Mutations in an antibody Fv against a Rho termination factor N-terminal domain-containing protein

The target was a Rho termination factor N-terminal domain-containing protein from Paenibacillaceae, with the sequence: MIVTPNLIAVNHNGHRYVPGEEFEIDRAGYARIAGHLDVIDDEDKPAAEKPLEKQSVAELKAYAELHNIDLGDADKKPAILAAILAAQQAGGAPNGGTGDGDQQ

The starting Fv, its heavy (H:) and light (L:) chains each numbered sequentially, was: VH: QVQLVETGGGLVQPGGSLRLSCEASEIPISEYVMTWVRQAPGKGLEWVSLITKSGIVILSDSLKGRFTVSRDNSKNTMNLEMNSLRAGDTAVYYCARQGRNGRMSLDVWGQGTTVTVSS VL: AIQLTQSPSSLSASVGDRVTITCQATHDIRGYLNWYQQKPGKAPKLLIYDASRLATGVPSRFSGSGFGTTFTFTISSLQPEDIATYFCHQSRGLYQIFGPGTKVEIK

Predicted structure:
């Protein structure tokens, strides 16, 4: 798949890419840093979903609410994306046990 | 006991409009992500939309421009406005609640309201 | 969009049998996979969330496992009240996707 950094430069395989530079990445590499990338071309159809970096501010805020990600004071897209990516890398797989929700 | 009750289903002509309501008991609906899911007769479940705690609405791409979602916190309801209805919109419509604390599963469901689009 | 497949589409088994249903995603959804039971004429009911967690009040004969793209739902000893259609549901993205369902019947 062909991608470009969306907001900040990324390092991939020892090479630094700035926003607007296109490079090839496999799905495993993409999955690790997807929040920093815009998809230019994906030959491996069907596409999973619209990349996070292509989503609107409203969609990203909704995403954070669904995933219980604290955005803090983030209000603009770059900060929101950074917060979401950081939470995804820190959280790993969902491990929630039986919670203390209002149900029951 | 938490309950969700859908109302507003019925028979409509193609091109018509209908408004569904989902009323919650024992919880403030604004404190949860709320979801509409539909099921055509004999078919599987299809996600329609959600509304977040902050009021952000996300709709299925195929339904944009025809359906809208709103929430009335004073009545503790979520609403689905359906316009330009087609035969393919015939379904049972469920409202459902997302669990808290980062659970993204739908842990409470209403019993559904039936929409039939037929000439 | 992410698609989910379920296999088998239907099955028939005896009371006491072990039943296994597989859900496969076209893309990595990590552990964001939930399972619902829908009995005839009823609303869906959450059984399993986050791939393997039992919802409150769900009997322990139900279980789930998996991570990434392949997920398994198991009924360890099928009971008559388990006649239903079972749906997987991926919740990783904004757009929620349900599997096509697996219909379970008693012989």
């Amino acid at each position: 798949m062909i991608v470009t950094p969306n907001l900040i430069a990324v390092n991939h395989n020892g090479h630094r890419y700035v926003p607007g530079e296109e490079f090839e990445i496999d799905r495993a590499g993409y999955a690790r840093i997807a929040g920093h990338l815009d998809v230019i071309d994906d030959e491996d159809k069907p596409a999973a979903e619209k990349p996070l970096e292509k989503q609107s501010v409203a969609e990203l805020k909704a995403y954070a609410e669904l995933h219980n990600i604290d955005l803090g004071d983030a209000d603009k897209k770059p900060a929101i994306l950074a917060a979401i990516l950081a939470a995804q890398q820190a959280g790993g797989a969902p491990n929630g046990g039986t919670g203390d929700g209002d149900q029951q | 006991q938490v309950q969700l009750v859908e109302t507003g289903g019925g028979l409509v002509q193609p091109g018509g409009s209908l408004r569904l309501s989902c009323e919650a008991s024992e919880i403030p609906i604004s404190e949860y992500v709320m979801t509409w899911v539909r099921q055509a007769p004999g078919k599987g479940l299809e996600w329609v939309s959600l509304i977040t705690k902050s009021g952000i609405v996300i709709l299925s791409d195929s339904l944009k421009g025809r359906f809208t979602v709103s929430r009335d916190n004073s009545k503790n309801t979520m609403n689905l406005e359906m316009n330009s209805l087609r035969a393919g919109d015939t379904a049972v419509y469920y409202c459902a609640r997302q669990g808290r604390n980062g659970r993204m599963s739908l842990d409470v469901w209403g019993q559904g309201t039936t929409v039939t689009v037929s000439s | 969009a992410i698609q989910l497949t379920q296999s088998p589409s239907s099955l028939s088994a005896s009371v006491g049998d072990r039943v296994t249903i597989t859900c496969q995603a076209t893309h990595d959804i990590r552990g964001y996979l939930n399972w619902y039971q829908q009995k005839p004429g009823k609303a869906p009911k959450l059984l399993i969330y986050d791939a393997s967690r039992l919802a409150t009040g769900v009997p322990s004969r139900f279980s789930g496992s998996g991570f990434g793209t392949t997920f398994t739902f198991t009924i360890s000893s099928l009971q008559p009240e388990d006649i239903a259609t079972y749906f997987c549901h991926q919740s990783r993205g904004l757009y929620q996707i349900f599997g096509p369902g697996t219909k379970v019947e008693i012989k």

All structures and outcomes here were computed, with predicted complexes judged at their interface, and none was measured.

Step 1 changed A to H at position L:55 and S to T at position L:91. L:A55, in CDR-L2, had no lasting target contact, and L:S91, in CDR-L3, grazed the target's H67 (target residues carry no prefix). The pair likely made a tighter binder than the starting design and became the reference, the best design so far. Neither position changed its contacts, but the pose shifted: L:Q3 settled against P46, and backbone hydrogen bonds linked L:T26 with K45 and L:Y95 with E49. The benefit was probably indirect and could not be assigned to either mutation.

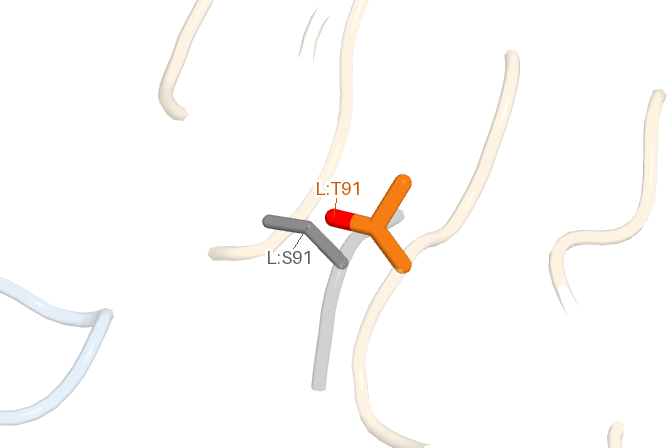
S to T at position L:91, with no target residue near enough to draw; close-ups show old side chains in gray, new ones in orange and target residues in blue. Throughout, dashed lines are the polar contacts of just the one model drawn; the text goes by what most predictions agree on, which may be fewer bonds.

Step 2 changed M to G at position H:104 in CDR-H3, where the methionine lay against L66 and H67. With the reference as the baseline, this raised predicted affinity, and the glycine was kept. H:G104 only brushed L66, and H:V33 lost its packing there. In the shifted pose, however, H:R103 rested on H67, and backbone hydrogen bonds joined H:G102 to N68 and L:T91 to H67. Removing a bulky side chain probably let both CDR3 loops settle around the end of this target helix.

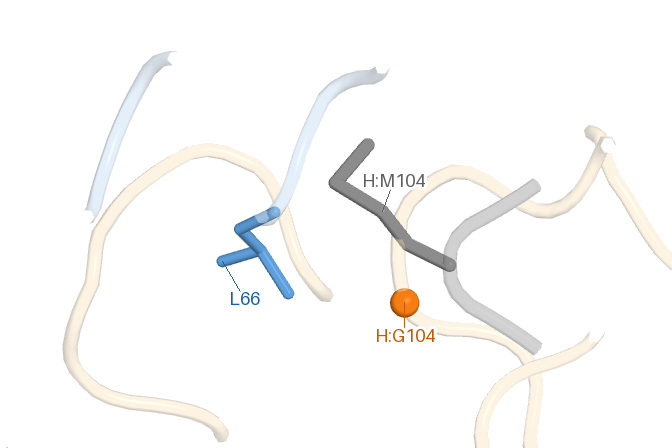
M to G at position H:104 beside the target's L66, with the old binder laid onto the new pose.

Step 3 changed G to T at position H:102, G to D at L:31, R to F at L:92 and G to N at L:93. H:G102 and L:R92 had backbone hydrogen bonds with N68 and H67, respectively. L:G31 grazed P94, and L:G93 lightly touched E49, Y63, L66 and H67. For this set, predicted binding was higher, and all four mutations entered the reference.

L:F92 now made its backbone bond with Y63, H:T102 and L:N93 had only slight contacts, and L:D31 had no steady one. The pose moved again, giving up some light-chain contacts with A47 and A48. In exchange, H:G104 bonded backbone to backbone with L66, while L:Y95 lay against A48 and hydrogen-bonded to E59. Better seating on the helix running from A58 to H67 was a plausible cause, though no single mutation could take the credit.

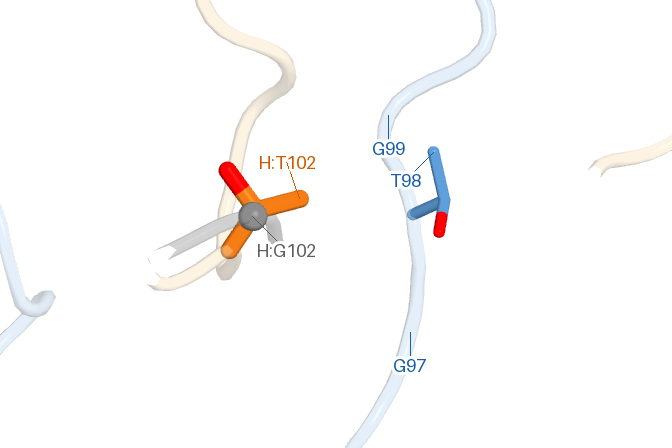
G to T at position H:102 near the target's G97, T98 and G99, with the old binder laid onto the new pose.

Step 4 changed Q to L at position L:96, a CDR-L3 residue that just reached L66. The mutation presumably left the binder inferior to the reference in binding, and it was dropped. The leucine did pack against L66, but the pose shifted. Although L:N93 gained a hydrogen bond to E49, H:G104 lost its bond with L66, and L:Y95 lost its hold on A48 and E59. The added hydrophobic contact seemed to cost more in seating than it returned.

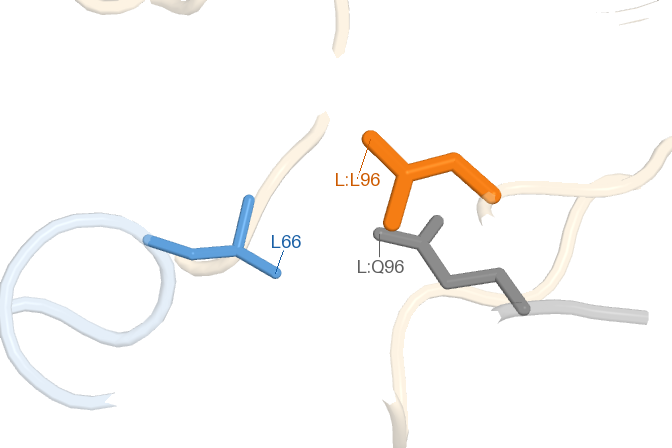
Q to L at position L:96 beside the target's L66.

Step 5 changed P to T at position H:28 in CDR-H1, which had no stable target contact. Carrying it, the binder was essentially unchanged in predicted binding, so the reference stood. The threonine also stayed clear of the target. L:N93, L:L94 and L:Y95 picked up contacts with E49, with no evident benefit.

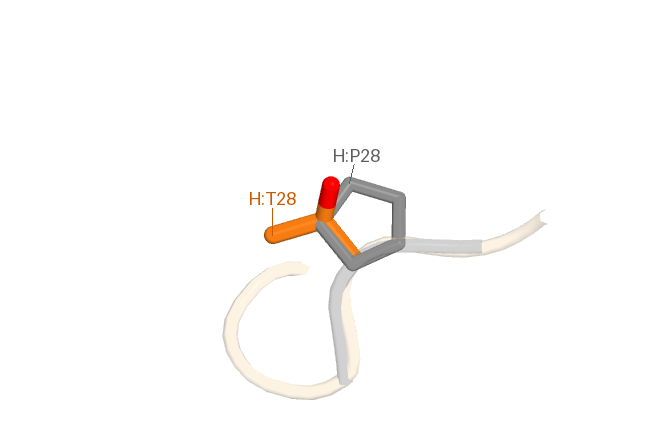
P to T at position H:28, with the old binder laid onto the new pose and no target residue near enough to draw.

Step 6 changed T to K at position H:102, where the threonine skimmed L66, H67, N68 and G99. In a word, the prediction was neutral, and the threonine stayed. The lysine hydrogen-bonded to the backbone of G97. That residue belongs to the target's glycine-rich tail, which is probably too mobile for such a bond to be worth much.

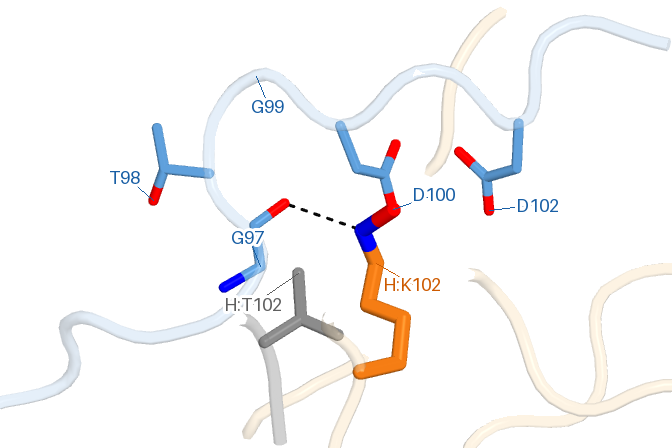
T to K at position H:102 near the target's G97, T98, G99, D100 and D102.

Step 7 changed L to I at position H:50 and D to E at H:107. H:L50, in CDR-H2, grazed L66, and H:D107, in CDR-H3, grazed D100 and G101. The pair likely made the binder neither tighter nor looser and was not kept. The pose shifted and neither new residue held a contact, suggesting that the old ones had contributed little.

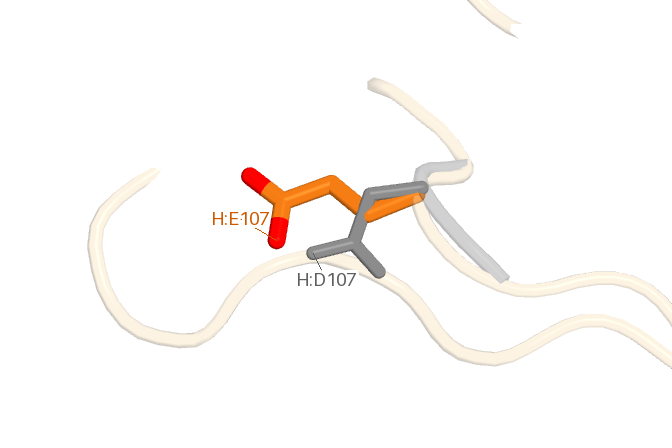
D to E at position H:107, with the old binder laid onto the new pose and no target residue near enough to draw.

Step 8 changed T to Y at position H:52, R to K at H:100, T to N at H:102 and R to S at L:53. H:T52, in CDR-H2, sat against A62 and E65 and hydrogen-bonded to E65. H:R100 brushed G99 and D102, H:T102 had its light contacts around H67 and G99, and L:R53 had no steady partner. Against the reference, the set sharply lowered predicted affinity and was discarded. No reliable pose emerged, so new contacts could not be read. A tyrosine crowding the small threonine's place on the helix was a reasonable suspect, but it was never tested alone.

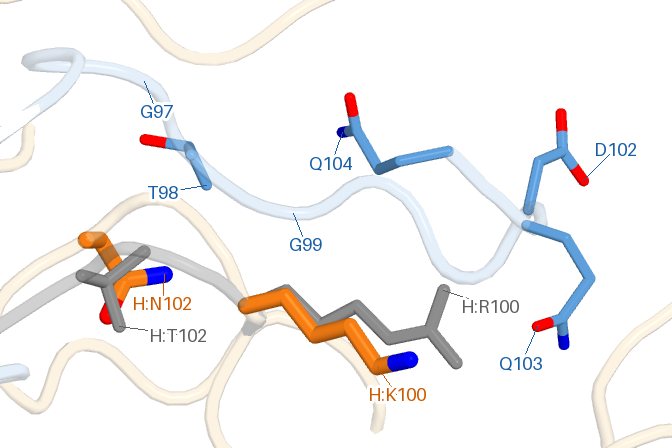
T to N at position H:102 and R to K at H:100 near the target's G97 to G99 and D102 to Q104, with the variant laid onto the earlier pose.

Step 9 changed L to M at position H:50, G to K at H:99, R to A at H:100 and F to L at L:92. H:L50 grazed L66, H:G99 had no regular contact, H:R100 brushed the tail, and L:F92 bonded to Y63 through its backbone. For these mutations, predicted binding was steady, and none was carried forward. In a shifted pose, H:M50 packed against A62 and L66, H:K99 formed a salt bridge with D102, and H:A100 skimmed D100 and G101. L:L92 made backbone bonds with Y63 and H67, so that contact did not require an aromatic ring. The salt bridge, being in the tail, may have been worth little, but the contacts did not explain why the other gains brought nothing.

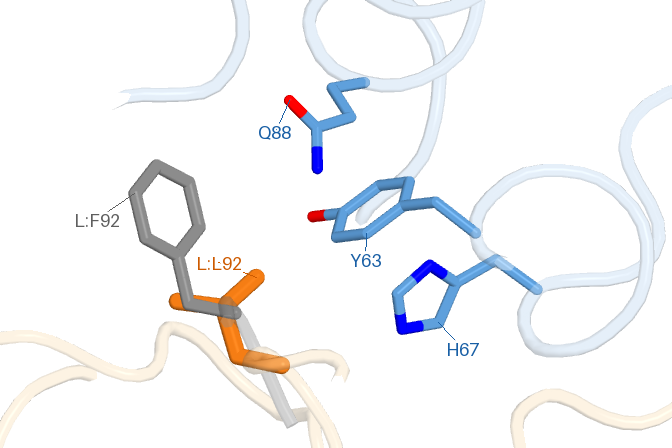
F to L at position L:92 near the target's Y63, H67 and Q88.

Step 10 changed V to I at position H:57, a CDR-H2 residue with no persistent target contact. The mutation presumably left binding on par with the reference, which kept its valine. The isoleucine made no contact either. Elsewhere L:R53 gained a hydrogen bond to the backbone of G97, another tail contact without apparent reward.

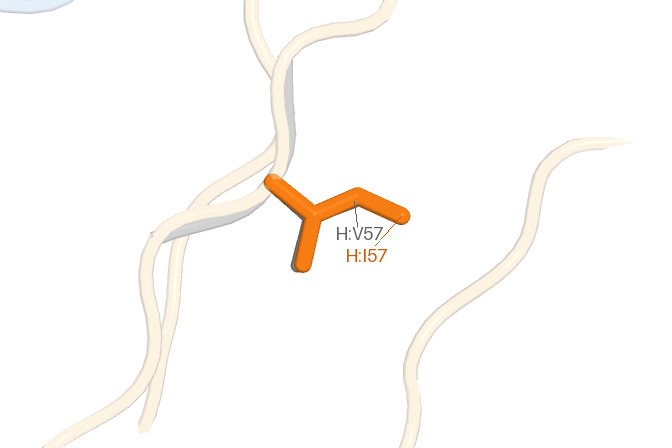
V to I at position H:57, with the old binder laid onto the new pose and no target residue near enough to draw.

Step 11 changed S to P at position H:54, R to H at H:100, T to N at L:91 and L to I at L:94. H:S54 held E65 through both backbone and side-chain hydrogen bonds, and H:R100 brushed the tail. L:T91 had its backbone bond with H67, and L:L94 lay across E59, A62 and Y63. Carrying these, the binder was severely impaired in predicted binding, and the set was rejected.

H:P54 merely leaned on E65, as did H:K53, while H:T52 lost its bond to E65 and H:I56 came off A62. L:I94 no longer packed against E59, H:H100 had no steady contact, and L:N91 kept the bond with H67. Proline has neither a backbone NH nor a hydroxyl to offer a carboxylate, so a broken grip on E65 was a likely cause, although the other mutations may have contributed.

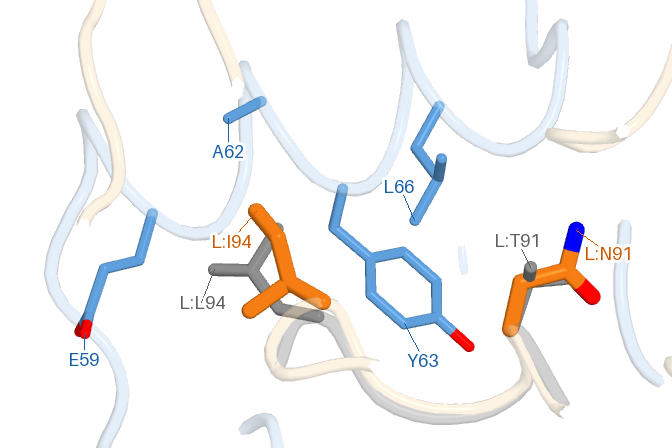
L to I at position L:94 and T to N at L:91 near the target's E59, A62, Y63 and L66, with the old binder laid onto the new pose.

Step 12 changed K to R at position H:53, R to K at H:103, G to K at H:104 and F to L at L:92. The backbones of H:K53, H:G104 and L:F92 bonded with E65, L66 and Y63, respectively, and H:R103 rested on H67, G92 and A93. The prediction, in short, was much worse, and the reference was retained.

H:R53 kept the bond with E65, L:L92 switched to H67, and H:K103 lost steady contact. H:K104 both packed and hydrogen-bonded at L66 and H67, and H:V33 and H:L50 closed on L66. Yet the shifted pose broke the hydrogen bonds of H:Q98 with L66, L:T91 with H67 and L:R30 with Q88. As with the original methionine, a long side chain at H:104 may have wedged the loops out of place, though losing H:R103 could also have mattered.

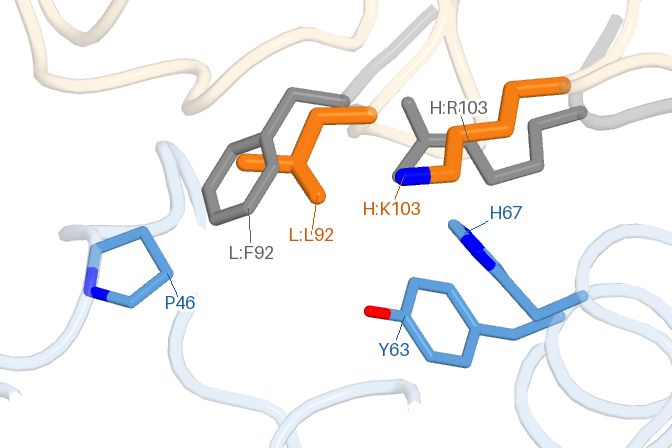
F to L at position L:92 and R to K at H:103 near the target's P46, Y63 and H67, with the old binder laid onto the new pose.

Step 13 changed S to F at position H:54 and I to L at H:56. The serine hydrogen-bonded to E65, and the isoleucine lay against K61 and A62. The pair likely made a looser binder and was dropped. H:L56 preserved the isoleucine's contacts. H:F54 kept the backbone bond but replaced the hydroxyl's bond with a ring against E65. A nonpolar ring is a poor partner for a carboxylate, which pointed to H:54 without clearing H:56.

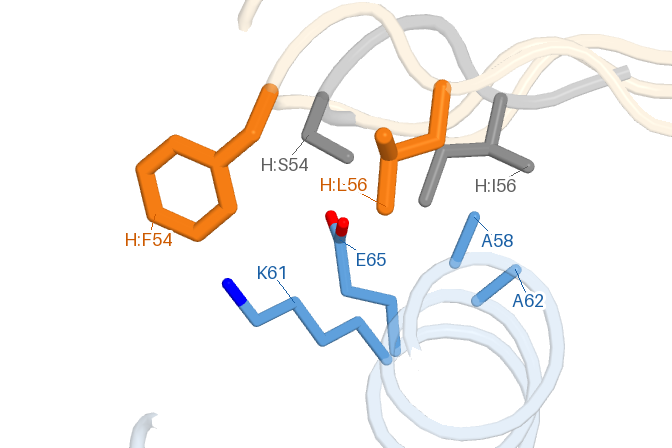
I to L at position H:56 and S to F at H:54 near the target's A58, K61, A62 and E65.

Step 14 changed R to Y at position H:100, where the arginine brushed G99 and D102. The mutation kept predicted affinity at the reference baseline and was not adopted. The tyrosine found no steady contact, so the arginine's reach to the tail appeared dispensable. The pose shifted and H:G104 lost its backbone bond with L66, suggesting that this bond alone did not explain the loss in step 4.

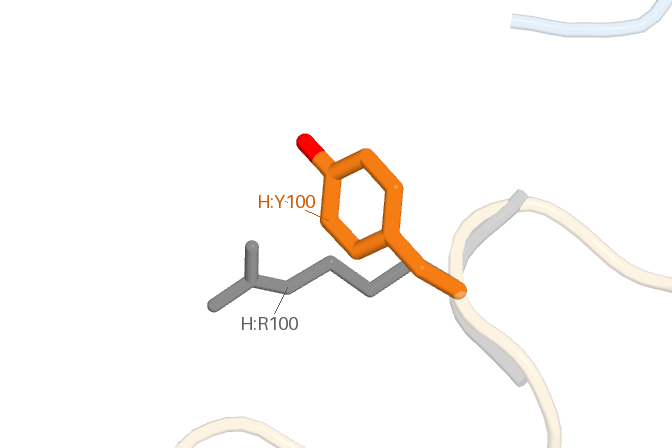
R to Y at position H:100, with the old binder laid onto the new pose and no target residue near enough to draw.

Step 15 changed I to Y at position H:56, R to L at H:97, G to T at H:99 and D to E at H:107. H:I56 lay against K61 and A62, H:R97 grazed G101, H:D107 grazed D100 and G101, and H:G99 had no lasting contact. For this set, predicted binding was lower, and it was discarded. None of the new CDR-H3 residues held the target, and H:Y56 sat on A58 and A62 in a shifted pose. H:K53 gained packing against E65, but H:I58 left A62 and L:Y95 lost its bond to E59, as it had in step 4. The larger ring may have unseated the helix, though its effect was not isolated.

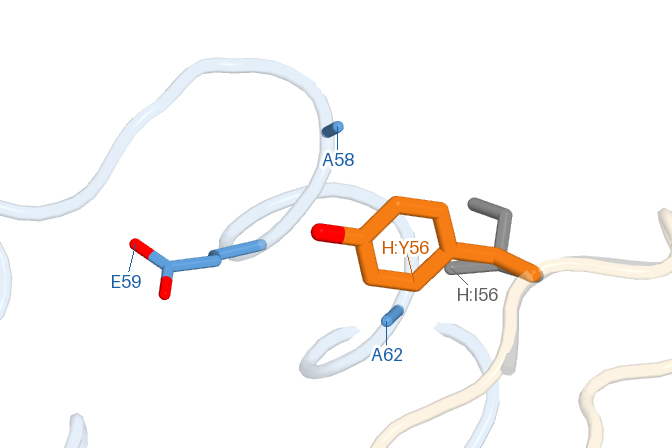
I to Y at position H:56 near the target's A58, E59 and A62, with the old binder laid onto the new pose.

The best design was the reference set in step 3, combining H:G104, H:T102, L:D31, L:H55, L:T91, L:F92 and L:N93. It was predicted to bind far better than the start, with a confidently modelled interface, and its sequence was: VH: QVQLVETGGGLVQPGGSLRLSCEASEIPISEYVMTWVRQAPGKGLEWVSLITKSGIVILSDSLKGRFTVSRDNSKNTMNLEMNSLRAGDTAVYYCARQGRNTRGSLDVWGQGTTVTVSS VL: AIQLTQSPSSLSASVGDRVTITCQATHDIRDYLNWYQQKPGKAPKLLIYDASRLHTGVPSRFSGSGFGTTFTFTISSLQPEDIATYFCHQTFNLYQIFGPGTKVEIK

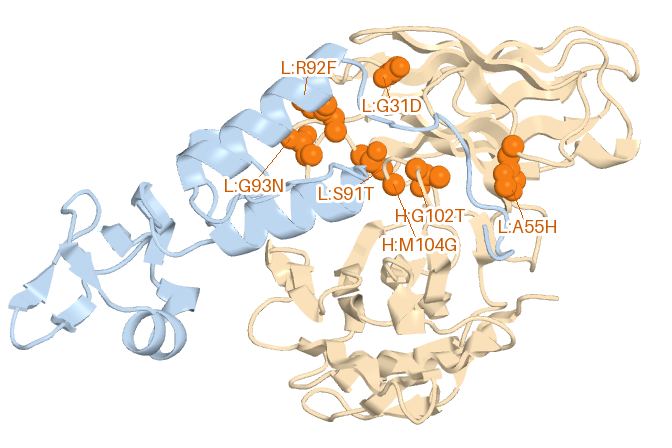
The whole final complex, with the target pale blue, the binder pale orange and side chains that differ from the start as orange spheres.

The predictions favored a binder seated closely on the target helix from A58 to H67. E65 was best served by small hydroxyl side chains at H:52 and H:54, supported by the backbones of H:53 and H:54. The face around A62 suited the aliphatic H:I56, H:I58 and L:L94, with L:Y95 hydrogen-bonding to E59. At the helix end, the favored arrangement had glycine at H:104, H:Q98 bonding to the backbone of L66, H:R103 and L:Y32 against H67, and the backbones of L:91 and L:92 engaging H67 and Y63.

The clearest single-mutation lessons were to prefer glycine over methionine at H:104 and glutamine over leucine at L:96. On the weaker evidence of combined mutations, the predictions also argued against aromatic rings at H:52, H:54 or H:56, proline at H:54 and lysine at H:104. New bonds to the glycine-rich tail brought no predicted gain, and extra contacts were a poor trade whenever they disturbed the hold on the helix.